# A minibinder at the surface of a TIGR01244 sulfur transferase

The starting design is a 67-residue minibinder whose three helices rest against loops and neighbouring helices of its target, a TIGR01244 family sulfur transferase from Sphingomonadaceae.

Target sequence: MHRQLDEKTLVNGQISPGDVPALKQLGVTLIVNNRPDGEDVGQPCGDEIEAAAKAAGIEYRHVPIARGMGPSDVEAMREAIHSTGDGKLFAFCRSGNRSALAWAVAKSEDGMSRDELNRLAGEAGFDLGPVAHLLRD

Starting binder sequence: SNPWIKNYTEEEVLREIARFNRLLRRLYRIYRDSGFRDEEAFVRIGNTIDSIEVLSDILEEVRRAAQ

Here is the predicted structure of the unmutated complex.
């Protein structure tokens, strides 16, 4: 399952290596793993997801967000968003929430308004409260 | 250190944590009342817990910065 933030950005909670081929079929060209390894017992290792992405021809980046995001996390997310060209970005963490928050701050720095960000995130089921002070008007 | 901590006050962060805790309780009731079958509520519970954890980390940093 996935949630769509905009035409080119999908988010979800933790995926398994077996989920990766379906992302290719959705047009995903970049997977961003926002989850630190070892958060939960039984969590797939990021290296397993990376191997599956490589096998499917999908680019992979690990941008772990463990405790509140900082500017470097957002810049990495912004660079990832810009790198997808015509393809789609798929970002995940435990629930998808941190991925959605990082996307929102990155898009805000690119000039998207707070009102539009709240609308897009809200339609996808995310509340931007934790980063509200970082969003542009 | 995170330079964005200056954008928060302790009072505002505590208010947001309280808001997310109320949301979490409401979502849990919805999920429980569905016999634990409401997939949308389940997903939102996970997102809400994550936001509380994010805000708790921010609170620690706000308090540390005030020392």

In the binder's helix 1, W4 settles among the target's M69, G70, P71, V74, V105 and L134. Binder Y8, in the following loop, and E12, R19 and F20, in helix 2, line the target stretch from D127 to H133. Helix 3 crosses the target's S95, N97 and P130, and its acidic side chains pair with the target's R3, R67, R94 and R98.

All structures here are computed, and each outcome reflects a predicted score for the interface rather than a measured affinity. Each mutant is built from and compared with the best design so far, called the reference.

## The faces of helices 2 and 3

What happens when the binder takes E12K in helix 2 and R44K in helix 3?

The mutant ranks far lower. K12 still lies against the target's H133 but lacks the glutamate's hydrogen bond, and K44 gives up a faint contact with target G125. The salt bridge from binder E40 to target R3 also disappears. Neither mutation can be blamed individually.

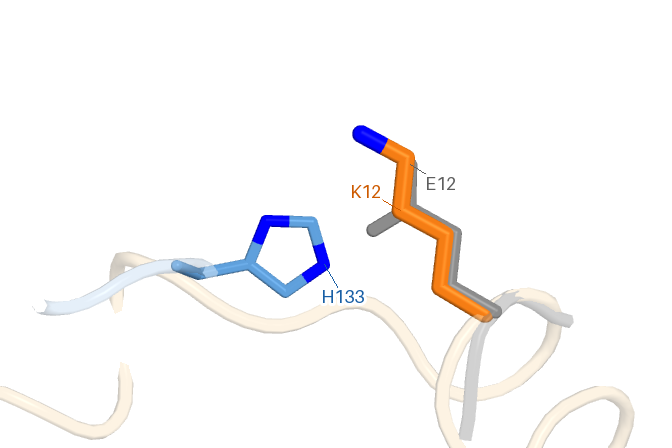
E12K beside the target's H133, with the old side chain in gray, the new one in orange and the target residue in blue. Throughout, dashed lines are the polar contacts of just the one model drawn; the description keeps to bonds found in a majority of the models.

How does S51M, in the middle of helix 3, fare?

It is far inferior by the score. The small serine hydrogen-bonds to the target's N97, whereas with methionine the binder cannot be placed reliably. A long nonpolar side chain may simply not fit this polar spot.

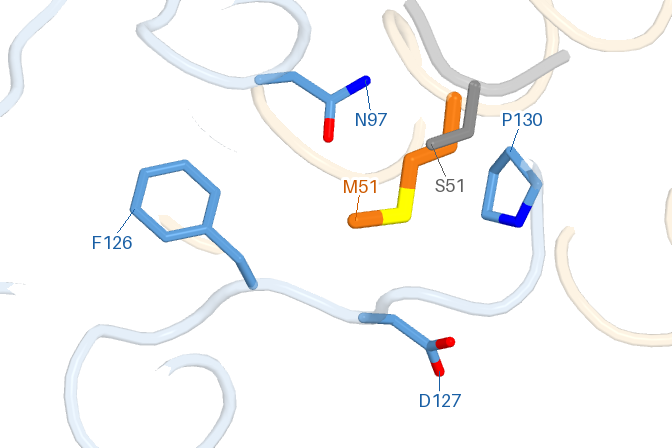
S51M among the target's N97, F126, D127 and P130.

What does the charge reversal E60K do, late in helix 3?

The ranking hardly moves, and the starting design remains the reference. E60 forms a salt bridge with the target's R67, while K60 finds no lasting partner. That bridge seems to contribute little, perhaps because binder D57 also pairs with R67.

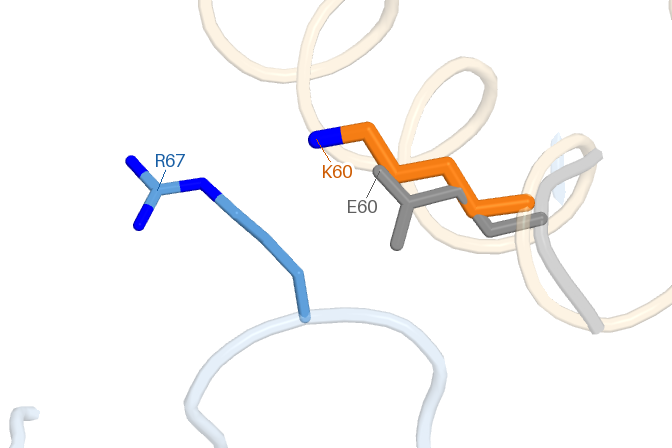
E60K and the target's R67.

What about V54Q, also in helix 3?

This mutant underperforms heavily in silico. Glutamine leans on the target's R98 as valine does, but nearby binder D50 trades its bonds to target N97 and R98 for bonds to R94 and S95. The longer side chain plausibly crowds this polar network into a different arrangement.

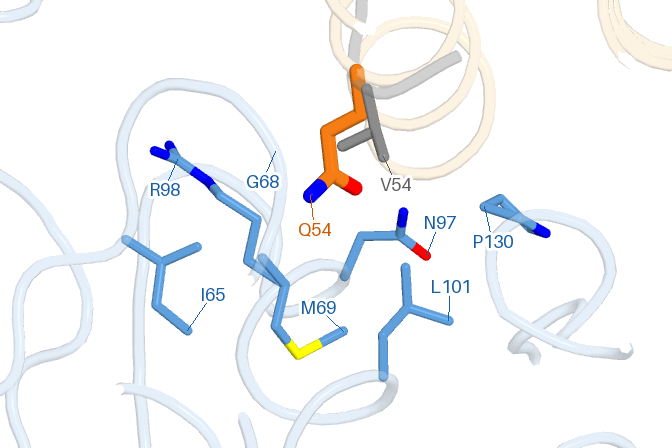
V54Q with target residues including G68, N97, R98 and P130.

## Along the target from D127 to L134

How do W4M in helix 1 and E16K in helix 2 work together?

By the model, this mutant is far less likely to bind. It has no dependable bound structure, so its contacts cannot be read. The mutations remove a broad ring from a nonpolar target pocket and reverse a charge near target G129, and either could matter.

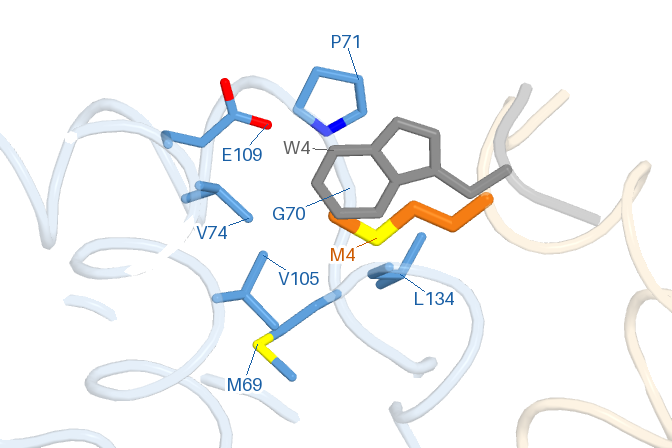
W4M amid target residues including M69, P71, V74, V105 and L134.

What follows from Y8W, in the loop between helices 1 and 2?

The design ranks much lower. Both rings rest against the target's H133, but only tyrosine hydrogen-bonds to the backbone of target P130. Binder S51 and V54 gain contact with P130, apparently too little to make up for the missing hydroxyl or the bulkier ring.

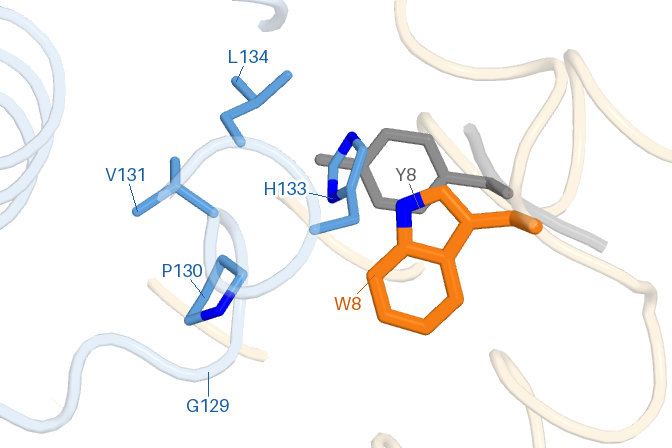
Y8W near the target's G129, P130, V131, H133 and L134.

Where does R19T, in helix 2, leave the design?

It ends up markedly inferior by the score. Arginine reaches the target's D127 to form a salt bridge, while the short, neutral threonine keeps no stable contact. Binder N47 and D50 also lose their hydrogen bonds to target N97, suggesting that the bridge helps seat helix 3 as well.

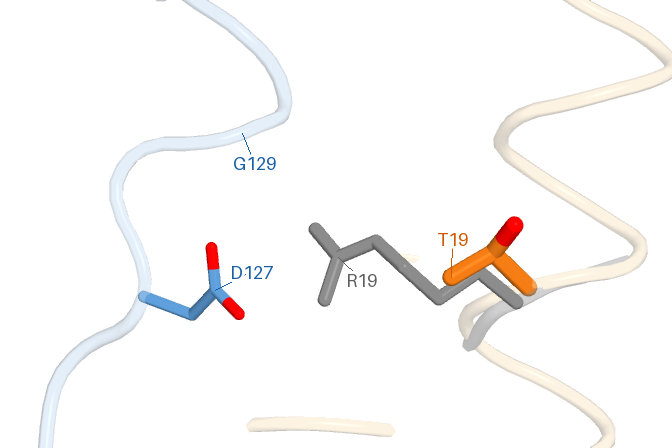
R19T with the target's D127 and G129.

And E16V, one turn earlier in the same helix?

It underperforms by a wide margin in silico. Glutamate and valine both merely graze the target's G129, and binder D50 gains a salt bridge to target R94. These contacts do not explain the drop.

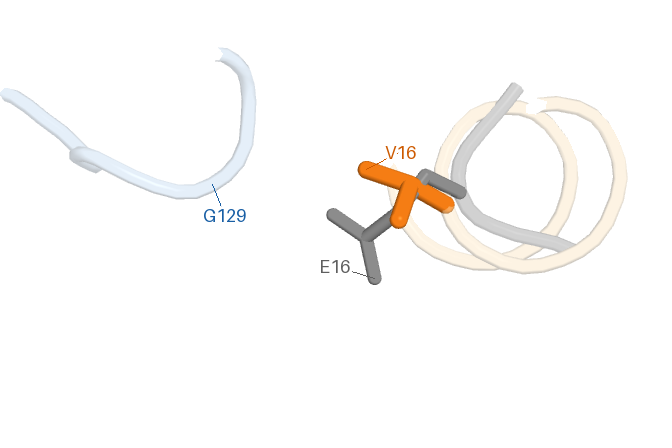
E16V next to the target's G129.

What is the effect of F20Y, which adds a hydroxyl in helix 2?

The model makes this mutant much less likely to bind. F20 lies across the target's D127, G129 and P130. Tyrosine adds hydrogen bonds to D127 and the G129 backbone but no longer sits snugly on G129, and binder D50 moves its salt bridge from target R98 to R94. The site seems to prefer a plain nonpolar ring, even when a hydroxyl can find partners.

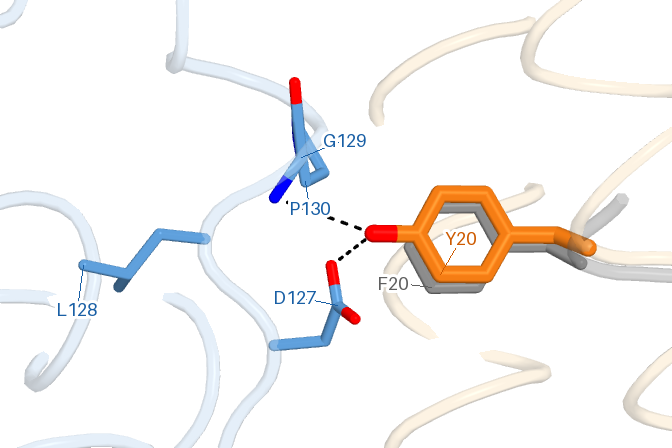
F20Y against the target's D127, L128, G129 and P130.

## Mid-helix 3 and the binder's N-terminal side

How does V54T, in helix 3, compare?

It ties with the reference, more or less, and is not kept. Valine's close contact with the target's R98 gives way to light touches on R67, G68, R98 and P130. Threonine is polar but valine-sized, so the trouble with glutamine probably lies in its length.

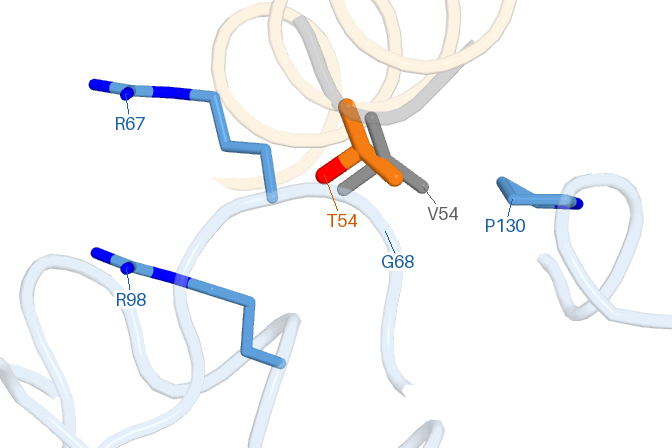
V54T among the target's R67, G68, R98 and P130.

What does E12N do in helix 2?

It ranks higher and becomes the new reference. The hydrogen bond to the target's H133 is gone, and N12 makes no persistent contact in its place. That bond appears dispensable, though the contacts leave the gain unexplained.

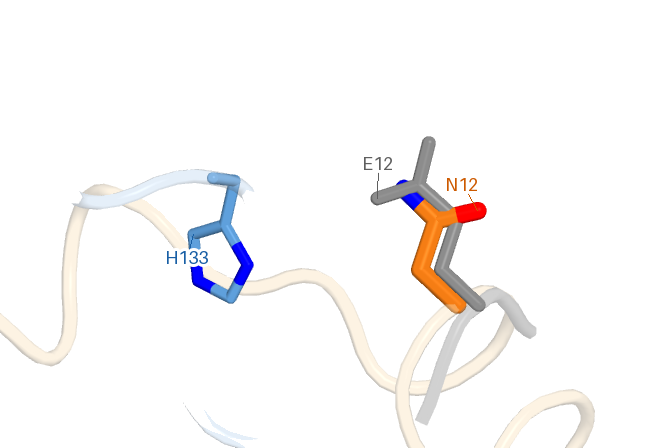
E12N beside the target's H133.

With N12 in place, how does N7L in helix 1 perform?

It outperforms the reference in silico, so L7 is carried forward with N12. Asparagine sits against the target's L134, while leucine only skims H133 and L134. A nonpolar side chain may suit the neighbourhood of L134, but no tighter packing appears here to account for the result.

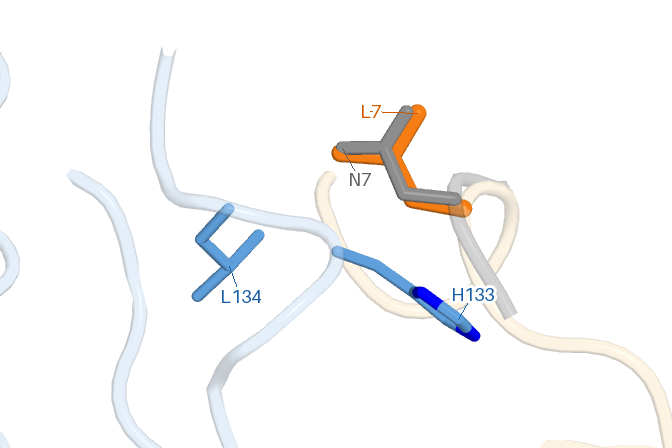
N7L with the target's H133 and L134.

What happens when W4M is the only new mutation?

The mutant is inferior by the score. Methionine keeps contact with the target's G70, P71, V74 and L134 but loses V105. Elsewhere, binder L7 and I58 gain contact with target L134 and G68, respectively, and V54 leaves target R67. A flexible chain probably fills this pocket less well than an aromatic ring.

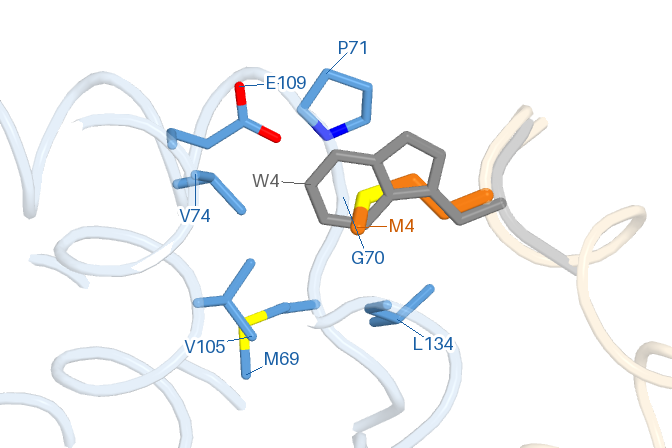
W4M with target residues including G70, P71, V74, V105 and L134.

## Charged partners and nonpolar patches

What comes of pairing L7W in helix 1 with R19Y in helix 2?

The pair ranks far lower. W7 brushes the target's H133 and L134 much as leucine does, while Y19 replaces the salt bridge to target D127 with a hydrogen bond. Alongside R19T, this suggests that position 19 needs its positive charge, although W7 may share the responsibility.

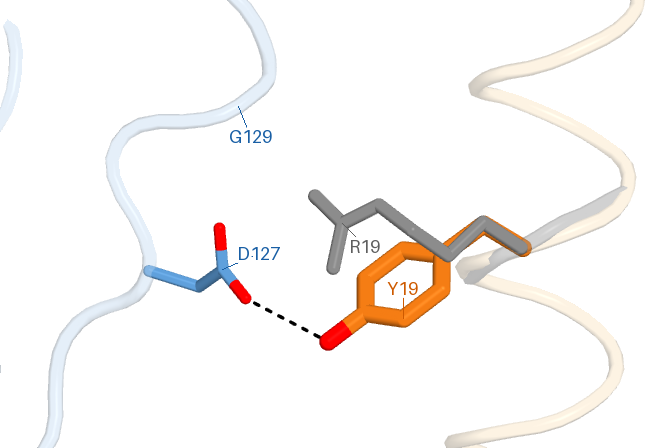
R19Y near the target's D127 and G129.

How do E40R and V54I, both in helix 3, turn out?

Together they make the design less likely to bind, by the model. R40 cannot keep the glutamate's salt bridge to the target's R3 and only grazes G122 and E123. I54 stays against target R98 but lacks the R67 contact that valine has in the current reference. Charge repulsion, added bulk or both could be the cause.

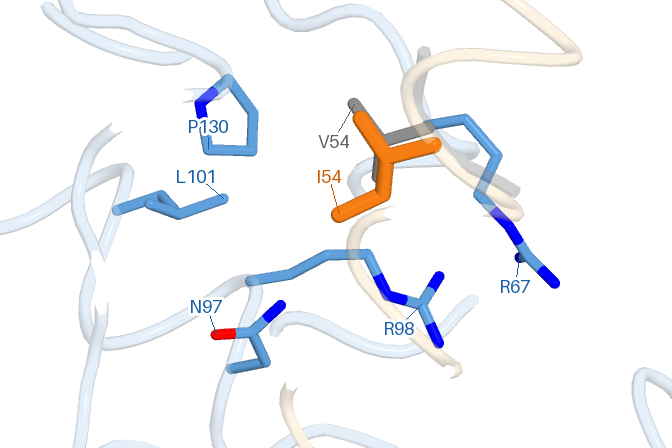
V54I among the target's R67, N97, R98, L101 and P130.

What about L55Q, the next position along helix 3?

In silico, it underperforms severely. Glutamine still meets the target's P130, but binder Y8 loses its hydrogen bond to that residue, F20 loses contact with target G129, and the N47 backbone loses its bond to target N97. Leucine's nonpolar bulk may help hold these surrounding residues in position.

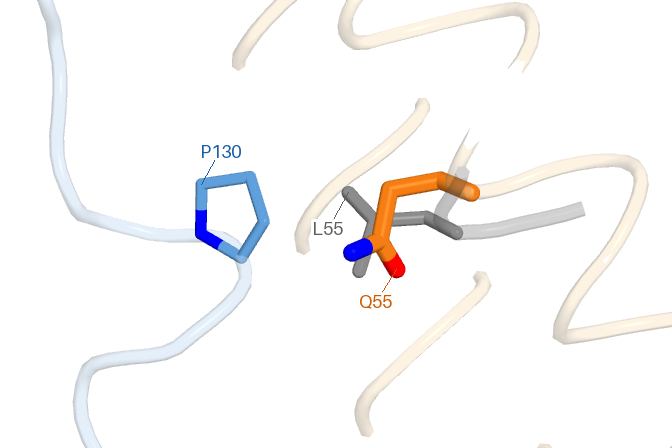
L55Q against the target's P130.

What results from W4Y in helix 1 combined with V43F in helix 3?

This mutant is superior by the score, and both mutations join the reference. Y4 keeps a ring against the target's G70, P71, V74 and L134, though it misses V105. Where V43 scarcely reaches target R3, F43 lies against R3, G125 and F126, and binder N47 gains a hydrogen bond to the G125 backbone. The wider packing is a plausible source of the gain, but neither mutation is tested alone.

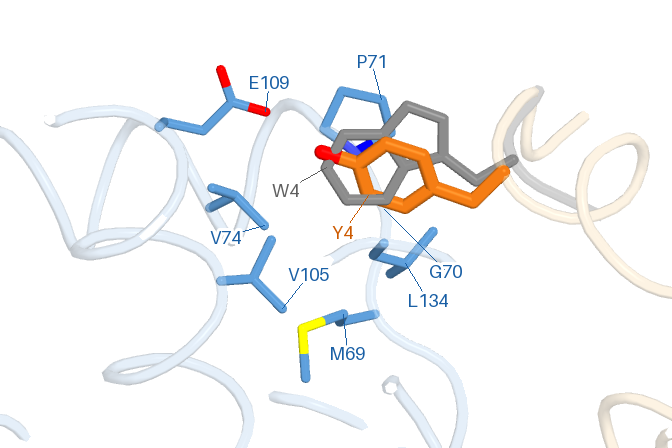
W4Y amid target residues including G70, P71, V74, V105 and L134.

How does V54N, in helix 3, fare on this background?

It ranks about level, so valine stays. In this reference V54 only lightly touches the target's R67, R98 and P130, while asparagine hydrogen-bonds to the backbone of target G68. As with threonine, a compact polar residue seems tolerated without bringing an advantage.

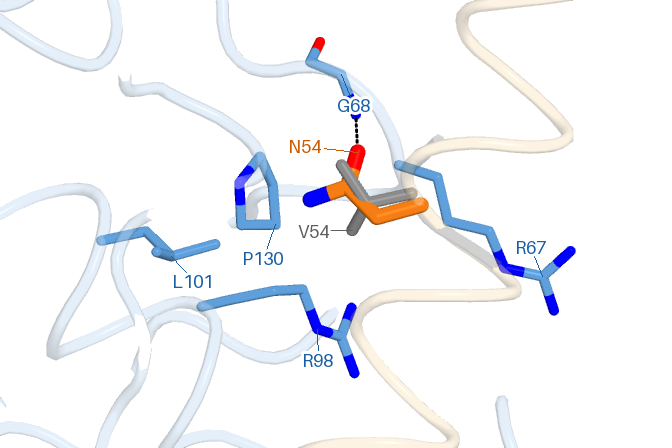
V54N with the target's R67, G68, R98, L101 and P130.

## The interface as a whole

The best design carries W4Y, N7L, E12N and V43F. It ranks far higher than the starting design, and its interface is predicted with confidence.

Final binder sequence: SNPYIKLYTEENVLREIARFNRLLRRLYRIYRDSGFRDEEAFFRIGNTIDSIEVLSDILEEVRRAAQ

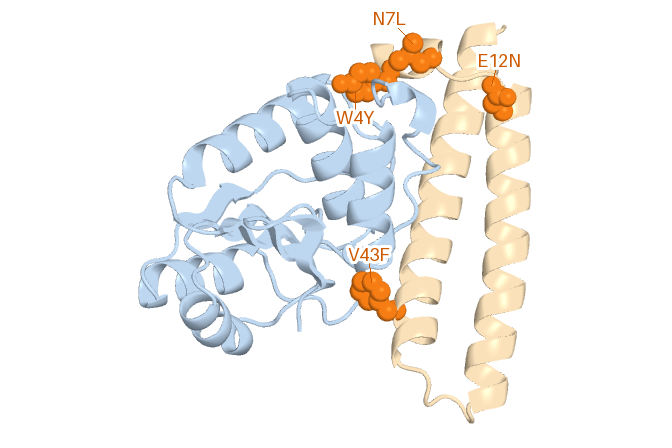
The final complex, with the target in pale blue, the binder in pale orange and the side chains that differ from the start as orange spheres.

The predictions favor a binder that closely fits the target's loop from D127 to P130. That means arginine at binder position 19 to pair with D127, tyrosine at 8 to bond to the P130 backbone, and nonpolar F20 and L55 against P130. They also favor an aromatic ring at 4 for the target pocket around P71, V74 and L134. Leucine at 7 and asparagine at 12 each help, while phenylalanine at 43, facing target G125 and F126, is supported only in combination with Y4.

Along helix 3, the favored design keeps polar N47, D50 and a small S51 around the target's N97, with E40, D50 and E53 opposite target R3, R98 and R94, respectively. Of these binder residues, only S51 is probed on its own. Position 54 accepts compact valine, threonine or asparagine, and position 60 tolerates either charge.

The predictions argue against long side chains at 51 and 54, added polarity at 20 and 55, methionine at 4, tryptophan at 8, valine at 16 and loss of the charge at 19. On this surface they favor a close fit and matched charges, and an extra hydrogen bond is not enough by itself.